Researcher: The target is a 4Fe-4S ferredoxin-type domain-containing protein from Bilophila: MEIKRVHIAYFSPTGTTKRTLRAVAEGFGCSELSETDWGDPKSRAAILKTGPDELVIAGMPVYYGRIPSLFHEGLPLRGEGTPFVPVAVYGNRHYDDAVLELKTLGEAAGCVTLGAAAFVAQHCLNPDMGRGRPDASDLAVMKRFGSALRAKADGLAGSMPPLSVPGAVPYKEYKPTPFAPELLDAETCIRCGLCARTCPVRIIDSETYAVTEPERCLFCFGCVRICPVAVRGPRPEVAPVFAAQMAGLAARCTERREPELFL

The starting nanobody, numbered sequentially rather than by an antibody scheme, is: EVQLVESGGGLVQAGGSLRLSCAASGFTISSRYMGWYRQAPGKQRVVVASINSDDSTYYPDSVKGRFTISRDNAKNTVYLQMNSLKPEDTAVYYCAKIGIINFELQNHWGQGTQVTVSS

Structure prediction before any mutation:
């Protein structure tokens, strides 16, 4: 099977999913590469249209064992027999149903699954979990996975064989805890607007930087991580609940998890 | 107890260079937000460099291309390399740990180090 173009499409509020997909694409090795940032509402409003001589590598973080809720009803993708690679990036707890969920949505969009993977990165909510991930070993596996995808694609003579990935239907209940981060120190804020622009659901007011619709927050902490003066975080009244939950999570997730590849 | 101790300030001619150091104790700087701020006489304290948990950096336009923040995790020390210094860079420079510590926003500042750039 000849692949003439690679698309990497990602939701990556803290940047680690984007880095992961770029490393996988590097390993695959195609001169025609495009990127689509599904964190941007304008990109999600457009449909990525692809054919059978293209490859889509789709990457998402894992929130509460699922892909982000923005995509639960479908991907902004229309494949016509396009080879597809779902990639979940998670914070060293587990990816649960997220790989299966993303695979299923890609196939519903008209794609055929070539391979799949789960990779580890620093946890979006607890920076002590997965600290330093992706590391050099992770990046090497990402590149080798890309090369293995190329070898599989080049070796196919007919239809795509079925691929099984972990997960279960019905998917894990999506049950976020309400930690919508706020501006905590307006005097130190430099009013750069980065938090408002990075918010995938655009709920941060562009003049006050207050969260206007906290119920729509994805709890991705993109606005926390991008703040150049680090003045966004959980409100003081929820900080103890947040701290207890993060301590419990860390206590349950002490072992280093390794990439998992499905080919 | 969190402590931040700046050093490396001094008098330098315009066009010169200085390297500031910030020795941290009471916490580990690796993968944490750290910043350099400055306060010129009669002005507000403003950020001049920051380094985030993923080592991404931020610089305001007034210093971009001239200043570089870095960290040495083994020495638990943050640096500010300042090149092509101008008289308007004259200020007290502060190392800062700002952001979430034990899931609460906490601000910790060093004592400051004077940088004077002569014309």
């Amino acid at each position: 099977m000849e692949i003439k173009r690679v698309h990497i499409a990602y939701f990556s509020p803290t940047g680690t999913t984007k880095r992961t997909l770029r490393a996988v694409a590097e390993g695959f090795g195609c001169s025609e590469l495009s990127e689509t940032d599904w964190g941007d509402p304008k990109s999600r409003a457009a449909i990525l249209k692809t054919g059978p001589d293209e490859l889509v590598i789709a990457g998402m973080p894992v929130y509460y064992g699922r892909i982000p809720s923005l995509f639960h009803e479908g991907l902004p993708l229309r494949g016509e027999g396009t080879p597809f690679v779902p990639v979940a990036v998670y914070g060293n707890r587990h990816y649960d149903d997220a790989v299966l969920e993303l695979k299923t949505l890609g196939e519903a969009a008209g794609c055929v699954t070539l391979g799949a993977a789960a990779f580890v990165a620093q946890h979006c909510l607890n920076p002590d979990m997965g600290r330093g991930r992706p590391d050099a070993s992770d990046l090497a596996v990402m590149k080798r996975f890309g090369s293995a995808l190329r070898a599989k694609a080049d070796g196919l003579a007919g239809s795509m064989p079925p691929l099984s990935v972990p997960g279960a239907v019905p998917y894990k209940e999506y049950k976020p805890t309400p930690f919508a981060p706020e501006l905590l120190d307006a005097e130190t804020c430099i009013r750069c607007g980065l938090c408002a622009r990075t918010c995938p659901v655009r709920i941060i007011d562009s003049e006050t930087y207050a969260v206007t619709e906290p119920e729509r927050c994805l709890f991705c902490f993109g606005c926390v991580r991008i703040c150049p003066v680090a003045v966004r975080g959980p409100r003081p009244e929820v900080a103890p609940v947040f701290a207890a939950q993060m301590a419990g999570l860390a206590a349950r997730c002490t072992e280093r998890r390794e990439p998992e590849l499905f080919l | 107890e969190v402590q931040l101790v700046e050093s490396g300030g001094g008098l330098v001619q315009a066009g010169g260079s200085l390297r500031l150091s910030c020795a941290a104790s009471g916490f580990t700087i690796s993968s944490r937000y750290m910043g350099w701020y400055r306060q010129a006489p009669g002005k507000q304290r403003v950020v001049v460099a920051s380094i985030n948990s993923d080592d991404s950096t931020y610089y305001p336009d007034s210093v971009k291309g001239r200043f570089t923040i870095s960290r040495d995790n083994a020495k638990n020390t943050v640096y500010l390399q300042m090149n092509s210094l101008k008289p308007e860079d004259t200020a007290v420079y502060y190392c800062a740990k700002i952001g979430i510590i034990n899931f609460e926003l906490q601000n910790h500042w060093g004592q400051g180090t004077q940088v004077t750039v002569s014309s």

Modeller: All structures and outcomes here are predicted rather than measured, and real binding may differ.

Researcher: The first candidate is Arg32Tyr+Ser53His+Asn107Tyr. Binder Arg32 forms a salt bridge with target Asp128 but sits near the like-charged target Arg131. Ser53 grazes target Gln122 and Arg225, and Asn107 grazes target Asp185. Is this a better or a worse binder?

Modeller: A far worse one, by prediction, so the starting design remains the parent. No reliable pose emerges. Losing the salt bridge or adding three bulky rings could be responsible.

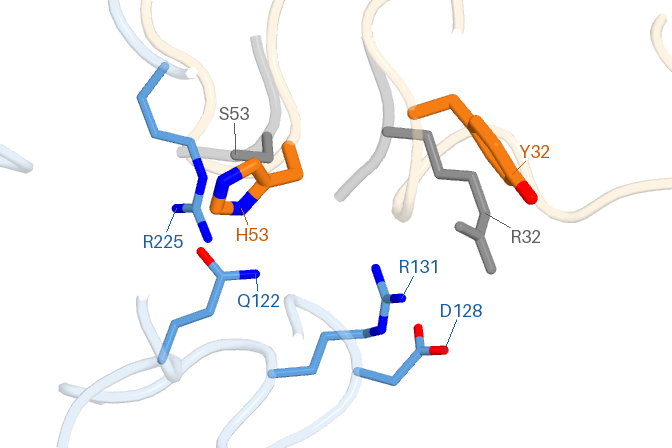
Arg32Tyr+Ser53His overlaid on the parent's pose, with old side chains gray, new ones orange, and target Gln122, Asp128, Arg131 and Arg225 blue. Each close-up shows one of several predicted models, with close polar atoms joined by dashes; the discussion ignores those that don't recur across predictions.

Researcher: Binder Asp54 only brushes target Thr14, while Leu105 rests against target Leu184. Should I worry that Asp54Glu+Leu105Phe might wreck binding?

Modeller: Yes, binding is predicted to worsen, and the parent stays. The binder's placement becomes uncertain. Phenylalanine may fit poorly where leucine sat, though the longer acid could also contribute.

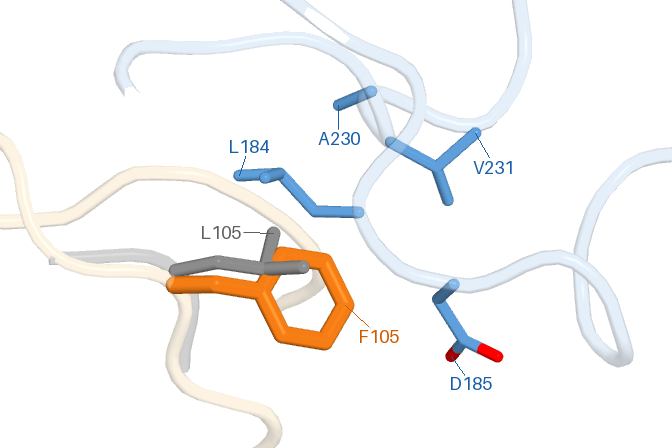
Leu105Phe beside target Leu184, Asp185, Ala230 and Val231.

Researcher: Binder Ser31 lies against target Arg131, and Phe103 in CDR3 against the target's helical Phe242, Ala243 and Met246. What's the verdict on Ser31Thr+Phe103Val?

Modeller: Unfavourable, with far weaker predicted binding and no dependable pose, so both swaps are dropped. Valine is probably too short to cover that hydrophobic patch, although its effect isn't isolated.

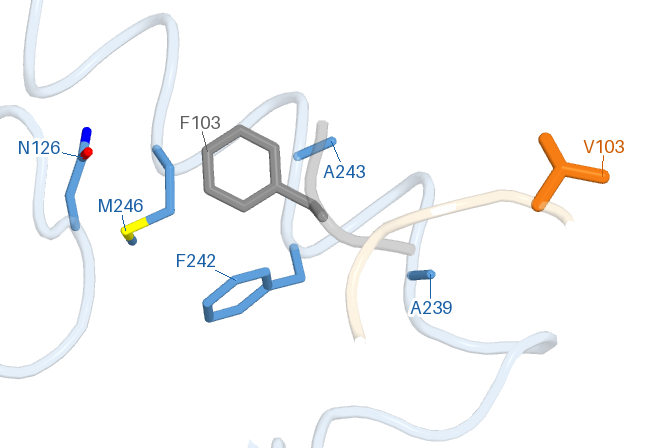
Phe103Val overlaid on the parent's pose, near target Phe242, Ala243 and Met246.

Researcher: Besides Ser31 against target Arg131, the binder has Tyr58 against target Ile190 and Pro228, and Ile100 skimming target Arg232, Gly233 and Pro234. Does Ser31Glu+Tyr58Trp+Ile100Leu leave binding unchanged?

Modeller: No, predicted binding goes up greatly, and this becomes the parent. Glu31 and Trp58 keep the same partners, while Leu100 adds light contact with target Leu184 and Val224. Binder Tyr33 leaves target Pro228 to hydrogen-bond with the target's Arg225 backbone, binder Ile98 meets target Val229, and binder Arg32 loses its salt bridge. Tryptophan's broader ring may cover its nonpolar partners better, but no single swap can take the credit.

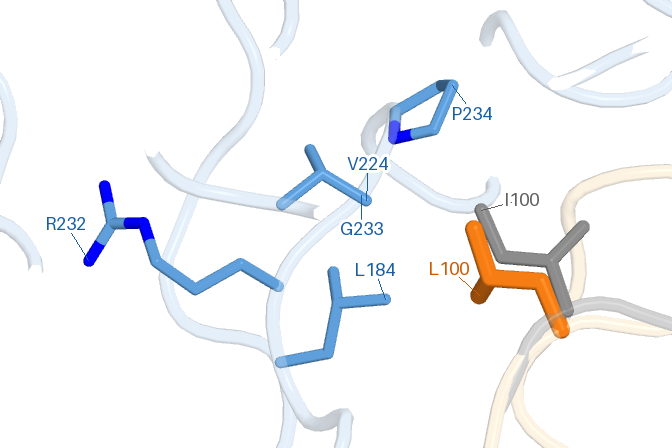
Ile100Leu among target Leu184, Val224, Arg232, Gly233 and Pro234.

Researcher: Binder Asp54 now has no steady partner, and Phe103 touches target Leu125 and Pro234 as well as the helix. Is the effect of Asp54Glu+Phe103Val on affinity positive, negative or null?

Modeller: Strongly negative in the prediction, so the parent stands. Again there is no trustworthy pose. Both candidates with Val103 fare very badly, suggesting the ring matters, although Glu54 also appeared in an earlier loss.

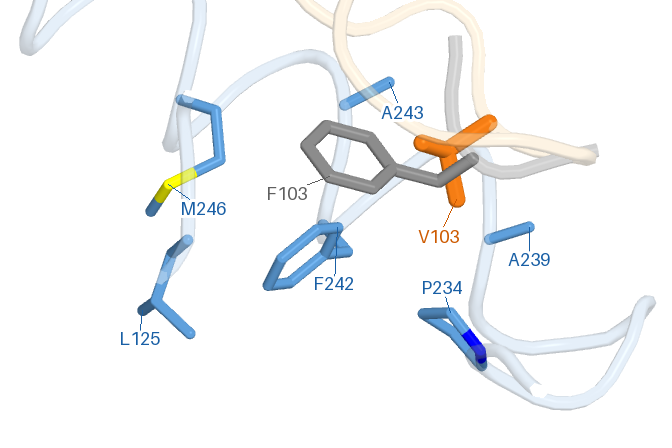
Phe103Val with target Leu125, Pro234, Phe242, Ala243 and Met246.

Researcher: In the binder's CDR3, Glu104 grazes target Ala239 and Pro240, and Asn107 makes no consistent contact. Does Glu104Gln+Asn107His weaken or strengthen the grip?

Modeller: It strengthens the modelled grip, and both swaps are carried forward. Gln104 keeps the same light contacts, while His107 hydrogen-bonds to target Asp185. Binder Tyr33 returns its hydrogen bond to the target's Pro228 backbone and leans on that proline and Val229, while binder Ile98 loosens from target Val229 and Ala230. The histidine bond may help, as may removing a charge beside nonpolar residues.

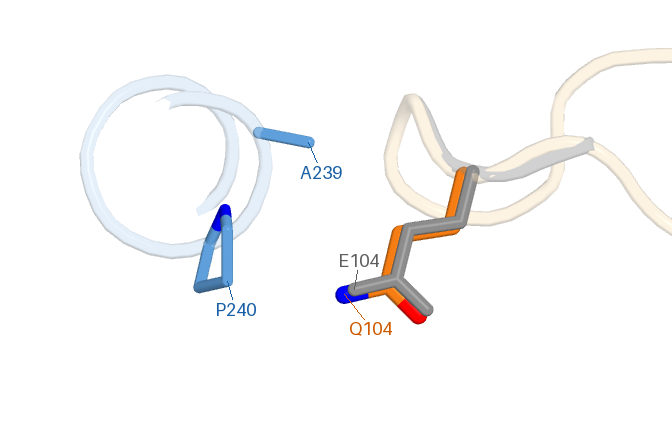
Glu104Gln next to target Ala239 and Pro240.

Researcher: So binder Tyr33, in CDR1, makes that backbone bond and covers target Pro228, Val229 and Ala230. Binder Asn102 brushes target Ala239 and Ala243. Does Tyr33Ile+Asn102Met make a better or a worse binder?

Modeller: A far worse binder is predicted, and neither swap is kept. Met102 settles against target Ala243, but Ile33 retains only target Ala230. Binder Ile98 regains Ala230, while binder Asp54 loses a salt bridge it makes to target Arg225 in this parent. Isoleucine's side chain cannot hydrogen-bond, which plausibly loosens the hold on this target loop.

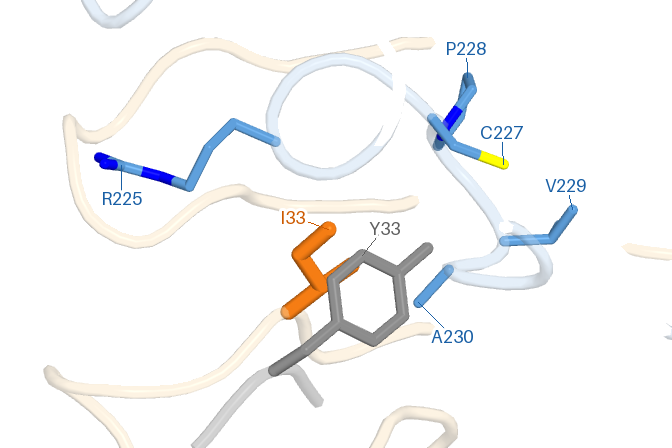
Tyr33Ile beside target Cys227, Pro228, Val229 and Ala230.

Researcher: Binder Glu31 now forms a salt bridge with target Arg131, and Ile98 skims target Val229, Ala230 and Val231. I'm worried Glu31Gln+Ile98Phe might ruin binding. Should I be?

Modeller: No, it seems to leave predicted binding about where it was, and the parent is retained. Gln31 still lies against target Arg131, with a hydrogen bond replacing the salt bridge. Phe98 only brushes target Thr188, Val229 and Ala230, and binder His107 loses its bond to target Asp185. A charge at binder position 31 appears dispensable.

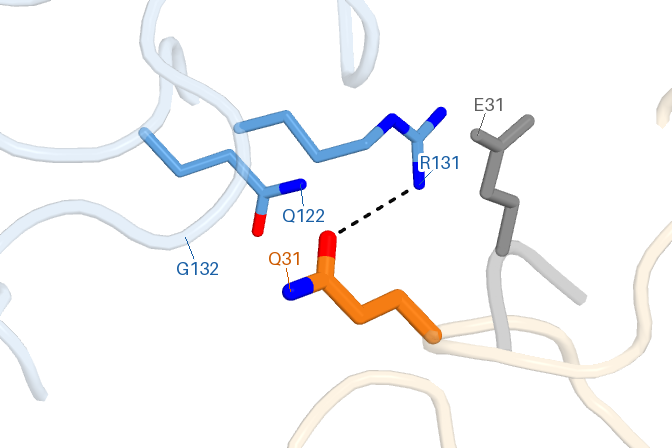
Glu31Gln with target Gln122, Arg131 and Gly132.

Researcher: With binder Glu31 paired to target Arg131, and Gln104 grazing target Ala239 and Pro240, what's the verdict on Glu31Ser+Gln104Leu?

Modeller: Neutral. Computed binding is about the same, so the parent stays. Ser31 hardly reaches target Arg131, and binder Asp54 loses its bridge to target Arg225, but Leu104 nestles against target Pro236 and Ala239. Either the new hydrophobic contact offsets those losses or the salt bridges contribute little.

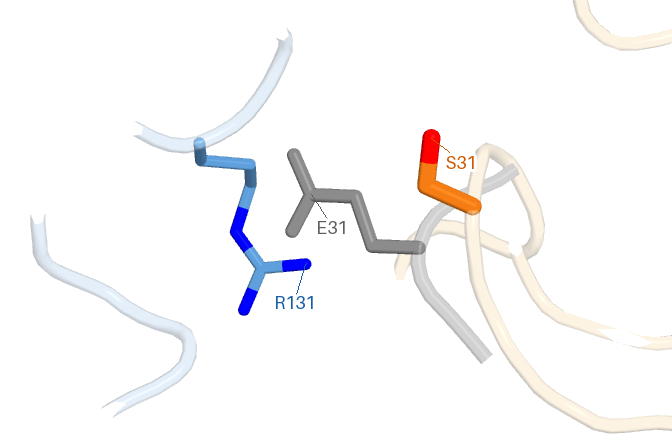
Glu31Ser beside target Arg131, with the parent overlaid on the candidate's pose.

Researcher: Binder Asn52, in CDR2, hydrogen-bonds to the target's Arg225 backbone. Phe103 sits among target Leu125, Phe221, Pro234, Phe242, Ala243 and Met246. Does Asn52Phe+Phe103Tyr leave binding unchanged?

Modeller: No, predicted binding drops sharply, and the candidate is set aside. Without a credible pose, the cause is uncertain. Phe52 gives up a hydrogen-bonding side chain, and Tyr103 would bring a hydroxyl into greasy surroundings. Either could be costly.

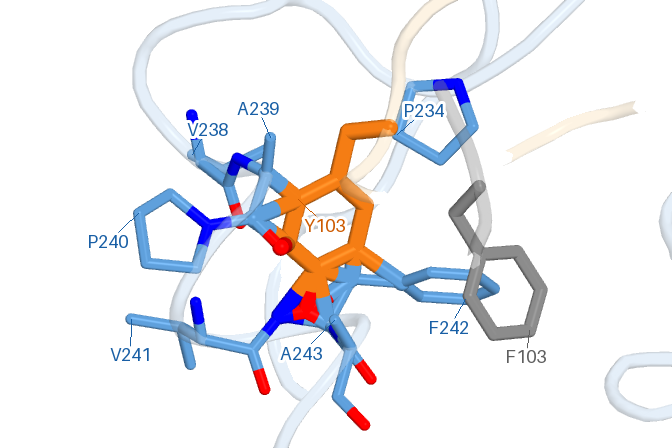
Phe103Tyr near target Pro234, Ala239, Phe242 and Ala243.

Researcher: Binder Tyr33 still bonds to the target's Pro228 backbone and covers Pro228 through Ala230, while binder Gln106 has no regular partner. Is the effect of Tyr33Gln+Gln106Asp on affinity positive, negative or null?

Modeller: Positive, as modelled, making this the parent. Gln33 hydrogen-bonds to the target's Cys227 backbone, and Asp106 makes no steady contact. Binder Ser50 closes onto target Pro228, and binder Ile98 onto target Val229 and Ala230. Meanwhile binder Leu100 eases off target Gly233, and binder His107 loses its bond to target Asp185. Slimmer glutamine may preserve a backbone bond while letting its neighbours approach, though the added charge at 106 could matter too.

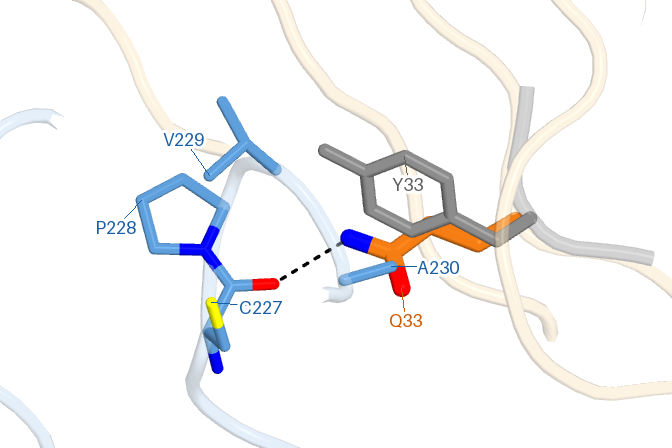
Tyr33Gln with target Cys227, Pro228, Val229 and Ala230.

Researcher: Given binder Asn52's bond to the target's Arg225 backbone, and Ile98's fit against target Val229 and Ala230, does Asn52Glu+Ile98Leu give a better or a worse binder?

Modeller: A much worse one is expected, so the parent holds. Glu52 only grazes target Arg225 and Cys227, and Leu98 only grazes target Pro228 and Ala230, although binder Gln33 gains a bond to the Pro228 backbone. Charged glutamate cannot donate a hydrogen bond as asparagine does, and leucine branches differently from isoleucine, so both may suit this loop poorly.

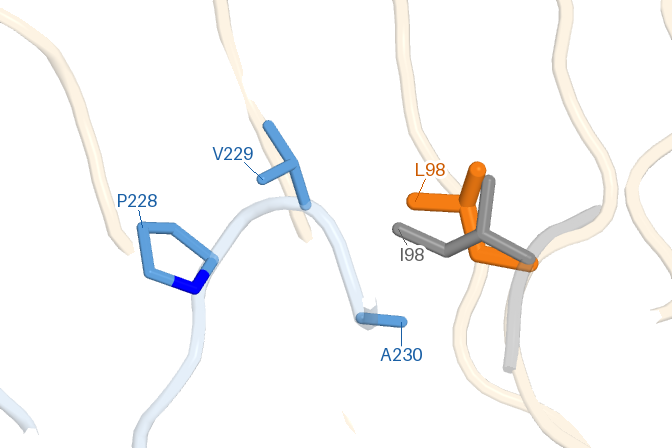
Ile98Leu beside target Pro228, Val229 and Ala230.

Researcher: Binder Ser50 touches target Pro228 and bonds to its backbone, as Asn52 does to the backbone of target Arg225. Should I fear that Ser50Trp+Asn52Leu wrecks binding?

Modeller: Yes, binding is predicted to worsen severely, and the parent is kept. No convincing pose forms. Leucine cannot replace asparagine's bond, and tryptophan is probably too large for serine's place.

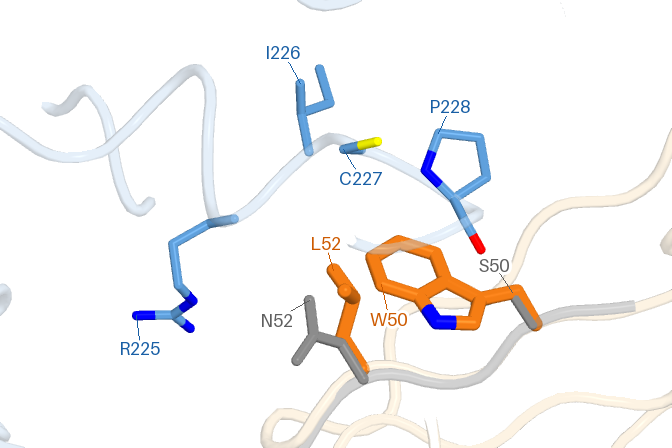
Ser50Trp+Asn52Leu overlaid on the parent's pose, with target Arg225, Ile226, Cys227 and Pro228.

Researcher: Binder Gln33 bonds to the target's Cys227 backbone, and Gln104 lightly touches target Ala239 and Pro240. What's the verdict on Gln33Phe+Gln104Trp?

Modeller: Unfavourable, with much weaker computed binding, so neither is adopted. The pose is unresolved. I suspect the loss of hydrogen bonding at binder position 33, but tryptophan's bulk at 104 cannot be excluded.

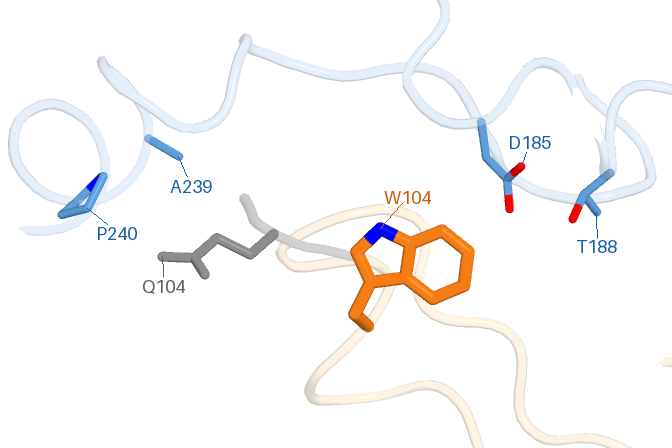
Gln104Trp overlaid on the parent's pose, with target Asp185, Thr188, Ala239 and Pro240.

Researcher: Alongside Gln33's bond to target Cys227, binder His107 now bonds to the target's Ala230 backbone. Does Gln33Phe+His107Trp leave binding unchanged?

Modeller: No, predicted binding falls steeply, with no reliable placement, and the parent stays. Trp107 may contribute, but every candidate with isoleucine or phenylalanine at 33 fares very badly. That suggests the position needs a hydrogen-bonding group, which tyrosine and glutamine both supply.

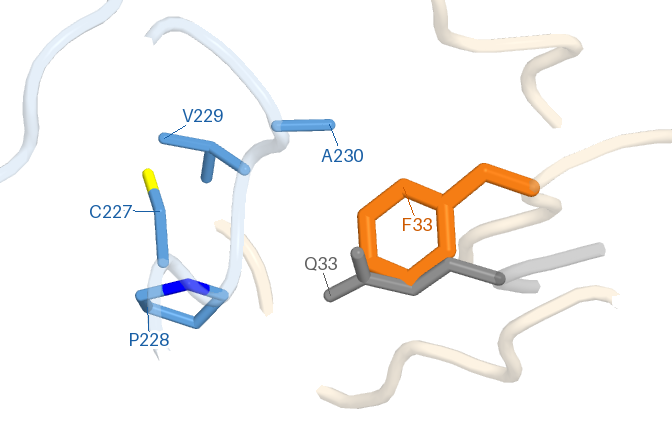
Gln33Phe near target Cys227, Pro228, Val229 and Ala230.

Researcher: Which design is best overall?

Modeller: The one carrying Ser31Glu+Tyr33Gln+Tyr58Trp+Ile100Leu+Glu104Gln+Gln106Asp+Asn107His, predicted to bind far better than the start: EVQLVESGGGLVQAGGSLRLSCAASGFTISERQMGWYRQAPGKQRVVVASINSDDSTWYPDSVKGRFTISRDNAKNTVYLQMNSLKPEDTAVYYCAKIGLINFQLDHHWGQGTQVTVSS

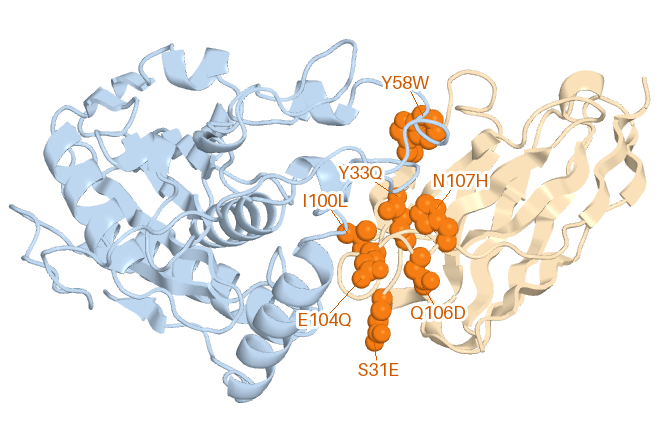
The final complex, with the target pale blue, the binder pale orange, and side chains that differ from the start as orange spheres.

Researcher: What does this target want from a binder?

Modeller: The predictions favour hydrogen bonds to the target's backbone from Arg225 to Ala230, supplied by binder Gln33, Ser50, Asn52 and His107. Around them, binder Tyr37, Val47, Trp58 and Ile98 cover the nonpolar surface of target Ile190, Pro228, Val229 and Ala230. They also favour phenylalanine at binder position 103, in the hydrophobic patch around target Phe242 and Met246, and leucine at 105 against target Leu184 and Val231. Binder positions 31 and 104 appear more tolerant, and the salt bridges to target Arg131 and Arg225 seem negotiable.

The predictions argue against purely hydrophobic side chains at binder positions 33 and 52, an acid at 52, great bulk at 50, and valine or tyrosine at 103. Because the swaps always came in combination, each of these preferences remains an inference.